# Nanobody mutations at the interface with cellular retinoic acid-binding protein 1

The target is cellular retinoic acid-binding protein 1.

Target sequence: MVEAFVGTWNLKQSDNFDEYMKELGVGFATRKVGNMTKPTTIISVDGDKVTLKTQSSFKSTEMNFKLGEEFDEVTADDRKVKSIVTIEDGKMIHKQKWDDKETTLMREVDGNKLLLTLTIGTITSKRHYEKAE

Starting nanobody binder, numbered sequentially rather than by an antibody scheme: QLQLVESGGGLVQAGGSLRLSCTASGSVNWMGWFRQGPGKEREFVAYIRLDGGSIYYADSVKGRFTISRDNAKNTLYLQMNSLKSEDTAVYYCAAISDSSVSLADVWGKGTRVTVSS

Predicted starting complex, target first:
């Protein structure tokens, strides 16, 4: 259920994020800042519309979407992608496609913890969030 | 194209101070300083986010270096105090443009700082 993801989530720990960004083509200085940044993700729902905001000292983004419907997204690293978000086996699966490339952003909630798993090719990064308050 | 021009490098005795400047030719979201010592990889020194003033320092310079910005002049400063021979390096200004065209790093040409004992 999408309601399990609703809330304000603060990044607490990040694993292998530099390698993920490197594969996306992110430059050295930007990766250094990205590795030091601890964003907040805010997820809300209004009817069948989902809003996902990511706020940080580096850059802030906002997505507005309906589950299962493809939409255009401009990412924090400035890719123009086609995105679709679904819920599969209780996991929020966000797929981004651009050119002949693809990356998957998977979110799982367990109590007050949210695990973001980023996958591109054989590279996996895990980013651990905790619910605010 | 966004251009960054550093200045303020020079020769200084250990314990001394220098102030580096970097002027950006256009709008940027954040700016920072990196350095490359003799025979070493380029390393992070400090950055400042220009819309909220968030500041972060490398541990090796914390307490000795101060990063600041003059928004009217579009200029970044690095005040370096209590300089050590280990601070000898070429110091580079870096920025990331908030342009939707690219998030590629932009680098200055560098300014040399030599700390003599």
């Amino acid at each position: 259920m999408v309601e399990a993801f609703v809330g304000t989530w603060n990044l607490k720990q990040s694993d292998n994020f530099d390698e993920y960004m490197k594969e996306l083509g992110v430059g050295f200085a930007t990766r250094k800042v990205g590795n030091m940044t601890k964003p907040t993700t805010i997820i809300s729902v209004d009817g069948d519309k989902v809003t996902l905001k990511t706020q940080s000292s580096f850059k802030s983004t906002e997505m507005n979407f309906k589950l299962g419907e493809e939409f255009d997204e401009v990412t924090a690293d400035d890719r123009k992608v086609k995105s679709i978000v679904t819920i599969e086996d209780g996991k929020m699966i966000h797929k981004q496609k651009w050119d002949d490339k693809e990356t998957t952003l998977m979110r799982e909630v367990d109590g007050n913890k949210l695990l973001l798993t980023l996958t591109i090719g054989t590279i996996t990064s895990k980013r651990h969030y905790e619910k605010a308050e | 194209q966004l251009q960054l021009v550093e200045s303020g490098g020079g020769l200084v005795q250990a314990g001394g101070s220098l102030r580096l400047s970097c002027t950006a030719s256009g709008s940027v979201n954040w700016m920072g300083w990196f350095r490359q010592g003799p025979g070493k990889e380029r390393e992070f020194v400090a950055y400042i986010r220009l819309d909220g003033g968030s500041i972060y320092y490398a541990d090796s310079v914390k307490g000795r270096f101060t990063i600041s910005r003059d928004n009217a002049k579009n200029t970044l400063y690095l005040q370096m105090n209590s300089l050590k021979s280990e601070d000898t390096a070429v110091y580079y200004c870096a920025a990331i443009s908030d342009s939707s065209v690219s998030l590629a790093d932009v680098w200055g040409k560098g300014t040399r700082v030599t700390v003599s004992s």

Every structure and binding outcome here comes from computation, not from experiment.

## The target helix from F28 to M36

What do Y to H at position 47 and V to K at position 101 do to binding? Binder Y47 rests on target V33 and M36, while binder V101 grazes target D78.

Result: Predicted binding is about unchanged, so the starting design stays. Binder H47 only brushes target M36, K101 still grazes target D78, and binder L103 gains contact with target F58. A smaller ring seems tolerable at 47.

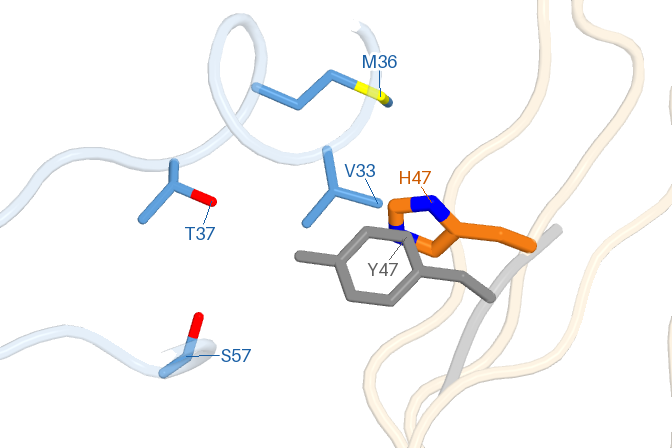
Y to H at position 47, with the old side chain gray, the new one orange, and target V33, M36, T37 and S57 blue. Dashes in these pictures mark polar contacts in a single prediction; some don't hold up in repeat predictions, and the text doesn't count them.

Do R to L at position 49 and D to S at position 105 strengthen or weaken the complex? Binder R49 hydrogen-bonds to the backbone of target S56 and S57. Binder D105 bonds to the backbone of target F28, A29 and T30, and to the T30 side chain.

Result: They are predicted to weaken it, and no reliable pose emerges. Aspartate suits the exposed backbone amides at the start of a helix, and serine may be a poor substitute, but leucine also lacks arginine's hydrogen-bonding groups.

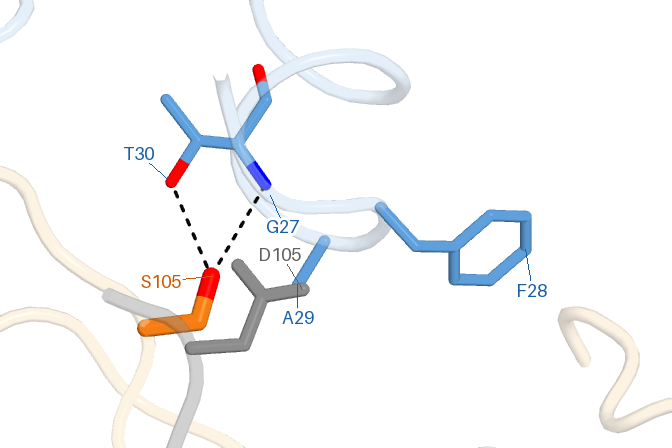
D to S at position 105, beside target G27, F28, A29 and T30.

How does binding shift, if at all, with Y to F at position 47 and D to G at position 105? Binder Y47 lies against target V33 and M36, and binder D105 caps the target helix at F28 to T30.

Result: Predicted binding shifts far downward, and the binder cannot be placed with confidence. Phenylalanine keeps the ring whereas glycine removes the whole capping group, making position 105 the likelier cause.

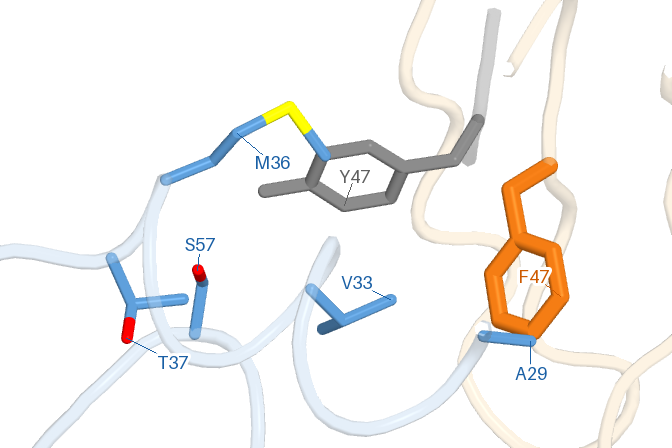
Y to F at position 47, near target A29, V33, M36, T37 and S57.

What consequence do W to F at position 30 and L to G at position 103 have for binding? Binder W30 covers target A29, V33 and F58, and binder L103 leans on target D77 and D78.

Result: Essentially none is predicted, and the candidate is not kept. Binder F30 sits against target F58 and K59, while binder G103 makes a backbone-to-backbone hydrogen bond with target G27. The new contacts may offset those lost.

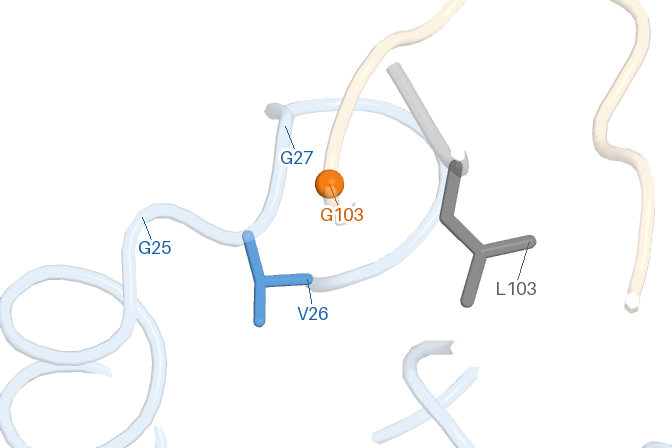
L to G at position 103, near target G25, V26 and G27, with the old binder laid onto the new pose.

Is the complex stronger or weaker with S to T at position 100 and D to S at position 105? Binder S100 skims target D78, and binder D105 hydrogen-bonds to target F28, A29 and T30.

Result: It is computed to be much weaker, with no dependable pose. The mutation at 100 is conservative and peripheral, so suspicion falls on losing the aspartate's charge and reach.

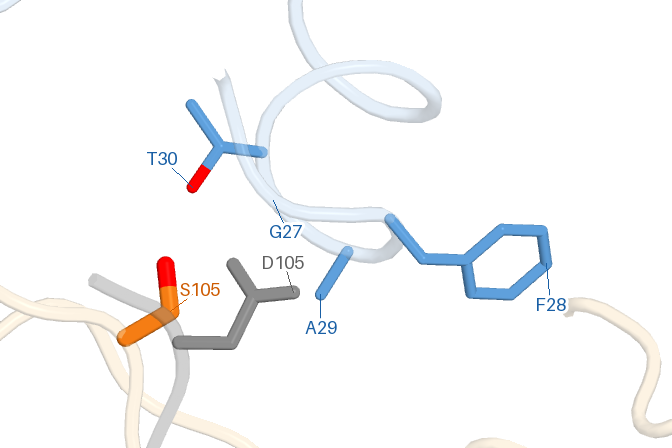
D to S at position 105, by target G27 to T30, with the candidate laid onto the earlier design's pose.

Which way, if any, does binding move with W to T at position 30 and D to L at position 105? Binder W30 touches target A29, V33 and F58, and binder D105 caps the target helix.

Result: Modelled binding moves sharply downward, leaving the pose uncertain. Leucine's side chain cannot accept hydrogen bonds and threonine offers much less surface than tryptophan, so both may contribute.

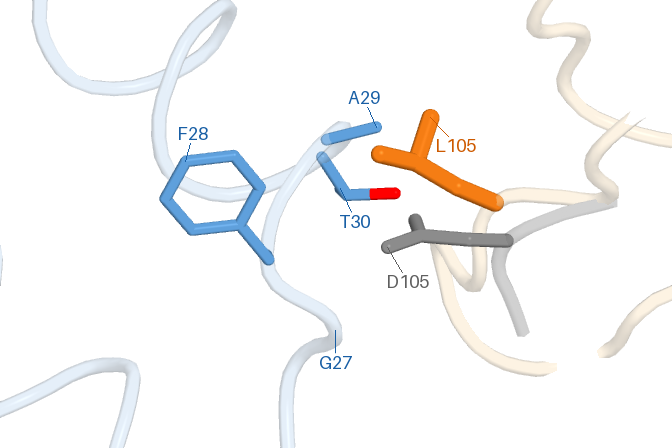
D to L at position 105, by target G27 to T30, with the candidate superimposed on the earlier design's pose.

What happens to binding with Y to R at position 47 and S to G at position 99? Binder Y47 contacts target V33 and M36, while binder S99 just reaches target D78.

Result: Predicted binding becomes weaker, and the starting design remains the best so far. There is no trustworthy pose to inspect, but a charged arginine may sit poorly against these nonpolar target residues.

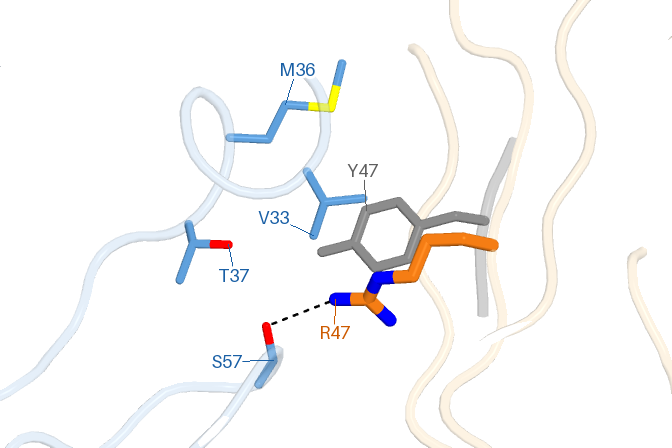
Y to R at position 47, with target V33, M36, T37 and S57.

## Target F58 and the surrounding loops

Do W to F at position 30 and I to L at position 96 strengthen or weaken the complex? Binder W30 lies over target A29, V33 and F58, whereas binder I96 touches target T30.

Result: They strengthen it in the prediction, and this candidate becomes the best design so far. Binder F30 meets target F58 and K59, and binder L96 spreads across target A29, T30, V33 and F58. Binder S97 gains hydrogen bonds to target T30 and K59, although binder L103 loses its packing against target D77 and D78. The smaller ring may leave room for leucine to fill the hydrophobic patch, but neither mutation is tested alone.

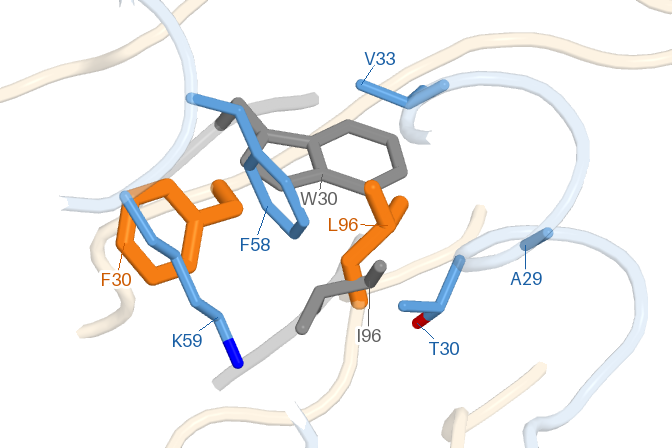
I to L at position 96 and W to F at position 30, among target A29, T30, V33, F58 and K59.

From this new design, how does binding shift with F to W at position 30 and Y to I at position 47? Binder F30 touches target F58 and K59, and binder Y47 now touches target V33 and F58.

Result: It is predicted to shift downward. Binder W30 contacts target S57 and F58 and bonds to the F58 backbone, but binder I47 reaches only target V33. Binder R49 loses its hold on target F58, and binder S97 its bond to target K59. Isoleucine may be too short to replace the ring.

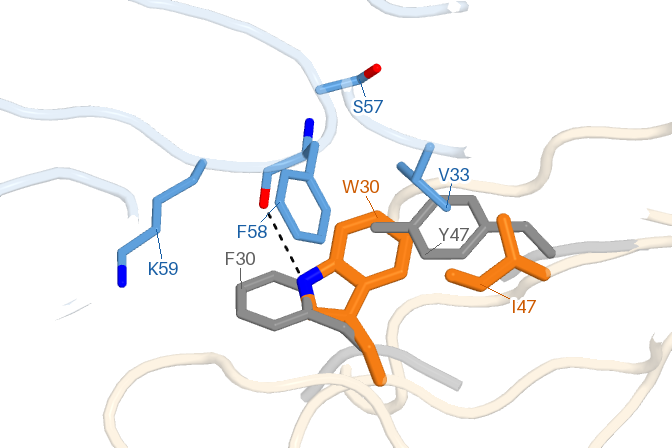
F to W at position 30 and Y to I at position 47, with target V33, S57, F58 and K59.

What effect do D to T at position 98 and S to R at position 99 have on binding? Both binder residues hydrogen-bond through their backbones to target D78, and S99 also rests against it.

Result: Computed binding becomes weaker. Binder T98 bonds to target D78, but R99 finds no lasting partner. The pose moves: binder Y56 gains a bond to the target M36 backbone, while binder F30, F34 and L96 lose target K59, F28 and F58, respectively. That lost packing may explain the decline.

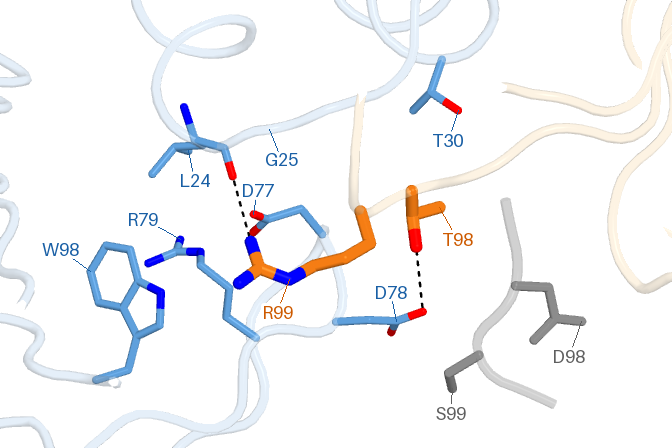
S to R at position 99 and D to T at position 98, near target D77, D78 and R79, with the old binder laid onto the new pose.

Do F to W at position 30 and S to G at position 99 tighten or loosen the complex? Binder F30 sits on target F58 and K59, and binder S99 on target D78.

Result: They are predicted to do neither, and are not carried forward. In a shifted pose, binder W30 covers target A29, T30, V33 and F58, while binder L96 loses target A29, T30 and V33. Binder G99 has no stable contact, and binder L103 picks up target G27 and D77. Tryptophan and leucine appear to compete for the same patch.

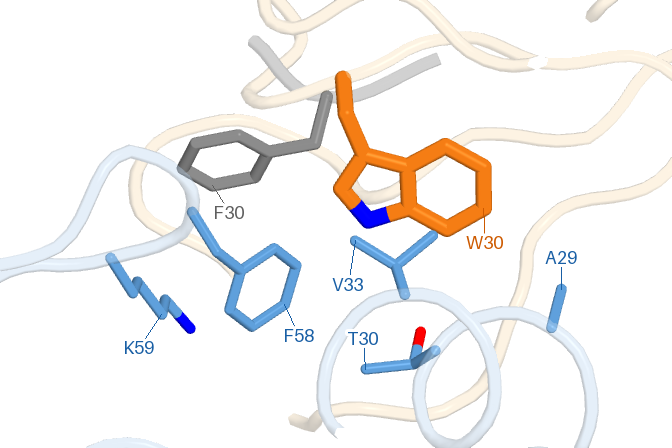
F to W at position 30, beside target A29, T30, V33, F58 and K59.

How does binding shift, if at all, with R to I at position 49 and S to T at position 54? Binder R49 lies against target F58 and bonds to its backbone, while binder S54 grazes target S57.

Result: Expected binding shifts downward. Binder I49 touches target S57 and F58 without a hydrogen bond. As the pose moves, binder F30 trades target K59 for V33, and binder L96 loses target A29 and T30. Arginine's bond to the loop may help hold the binder in register.

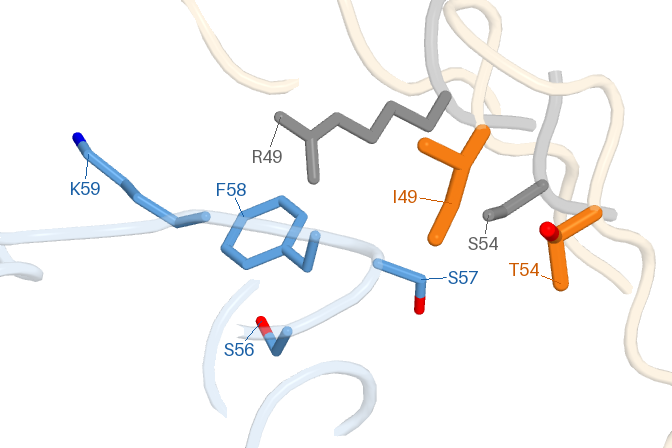
R to I at position 49 and S to T at position 54, along target S56 to K59.

What do Y to W at position 56 and L to E at position 96 mean for binding? Binder Y56 touches target M36 and hydrogen-bonds to target S57. Binder L96 nestles among target A29, T30, V33 and F58.

Result: Predicted binding becomes far weaker, and no convincing pose is found. Burying a carboxylate in a largely nonpolar patch is probably costly, though the bulkier ring at 56 could also interfere.

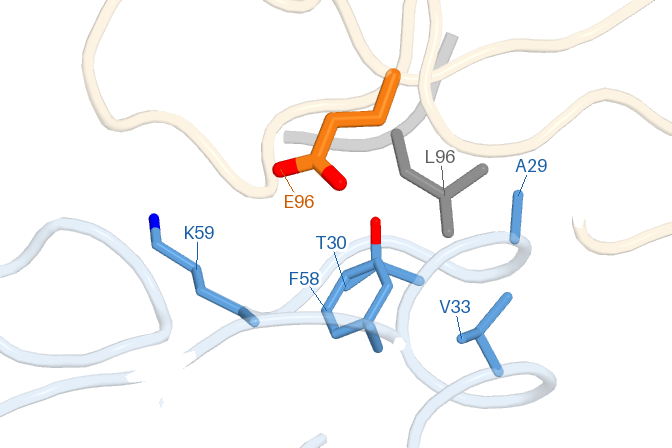
L to E at position 96, with target A29, T30, V33, F58 and K59.

## The target loops around G25 and D77

Do S to G at position 102 and L to H at position 103 strengthen or weaken the complex? Binder S102 has no consistent target contact, and binder L103 now only brushes target D78.

Result: They are predicted to strengthen it greatly, making this the best design so far. Binder H103 hydrogen-bonds to the backbone of target L24, G25 and D77, and fits against target G25, V26, D77 and R79. Binder G102 grazes target D78. Binder S97 gains packing with target T30 and D77, and binder D98 forms a salt bridge with target K59, while binder D98 and S99 give up their bonds to target D78. Histidine's polar ring plausibly suits this backbone-lined site better than leucine, and glycine may help the binder loop bend into it.

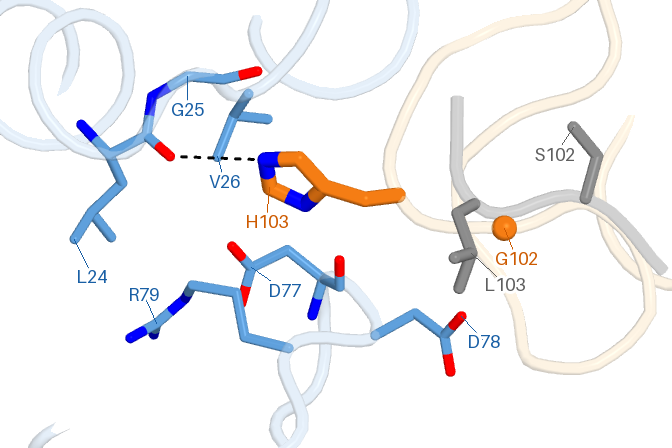
L to H at position 103 and S to G at position 102, with target L24 to V26 and D77 to R79.

Against that design, which way does binding move with N to E at position 29 and H to G at position 103? Binder N29 makes no lasting target contact, while binder H103 bridges the target's G25 and D77 loops.

Result: Modelled binding moves downward. Neither new residue holds a target contact, and binder S97 loses target D77. Since position 29 makes no steady contact either way, the missing histidine is the likelier cause.

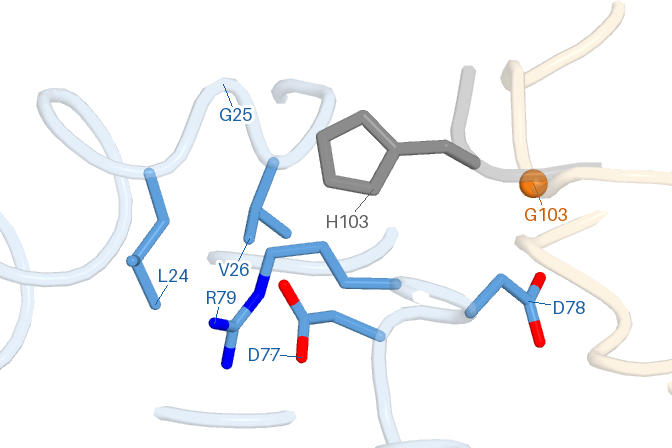
H to G at position 103, with target L24 to V26 and D77 to R79.

What consequence do I to T at position 55 and S to Y at position 99 have for binding? Binder I55 has no regular target partner, and binder S99 lightly touches target D78.

Result: Predicted binding becomes much weaker. Binder Y99 hydrogen-bonds to target K80 and, through its backbone, to target D78, while T55 remains unengaged. Binder S54 loses target S57, and binder S97 loses target D77. Either mutation might distort its loop, but the contacts do not explain so large a drop.

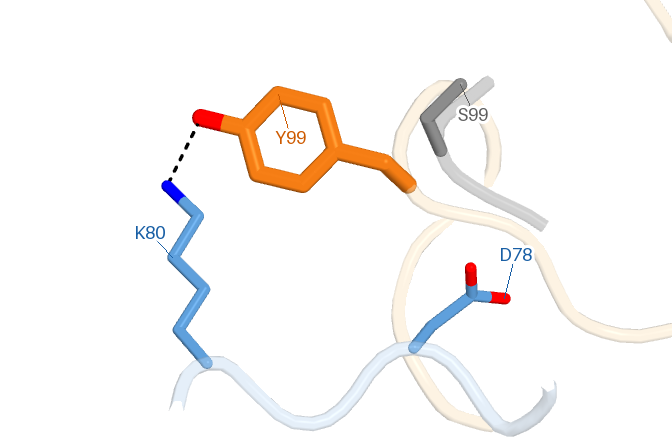
S to Y at position 99, near target D78 and K80.

## The interface as a whole

The best design overall carries W to F at position 30, I to L at position 96, S to G at position 102 and L to H at position 103. It is predicted to bind far better than the start, with moderate confidence in the modelled interface.

Final sequence: QLQLVESGGGLVQAGGSLRLSCTASGSVNFMGWFRQGPGKEREFVAYIRLDGGSIYYADSVKGRFTISRDNAKNTLYLQMNSLKSEDTAVYYCAALSDSSVGHADVWGKGTRVTVSS

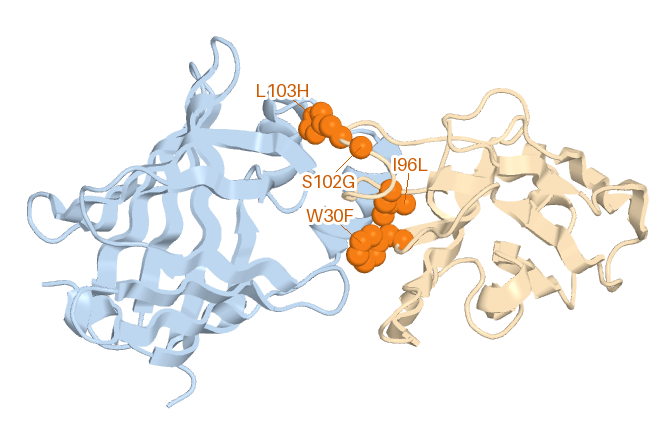
The whole final complex, with the target pale blue, the binder pale orange, and side chains that differ from the start as orange spheres.

The predictions favor an aspartate at binder position 105 to cap the target helix at F28 to T30. Every candidate that replaces it fares worse, though each also carries another mutation. They favor nonpolar cover for target A29, V33 and F58, supplied by binder L96 together with F30 and a ring at 47. Binder F34, F44 and W107 also line the helix but are untested.

At the target's loops, the predictions favor side chains that can hydrogen-bond to exposed backbone: binder R49 near target S57 and F58, and binder H103, accompanied by G102, between target G25 and D77. Binder S97 and D98 add polar links to target T30 and K59.

The candidates suggest avoiding charge at binder positions 47 and 96, aliphatic replacements at 49, and bulky residues at 99, even when these make new contacts.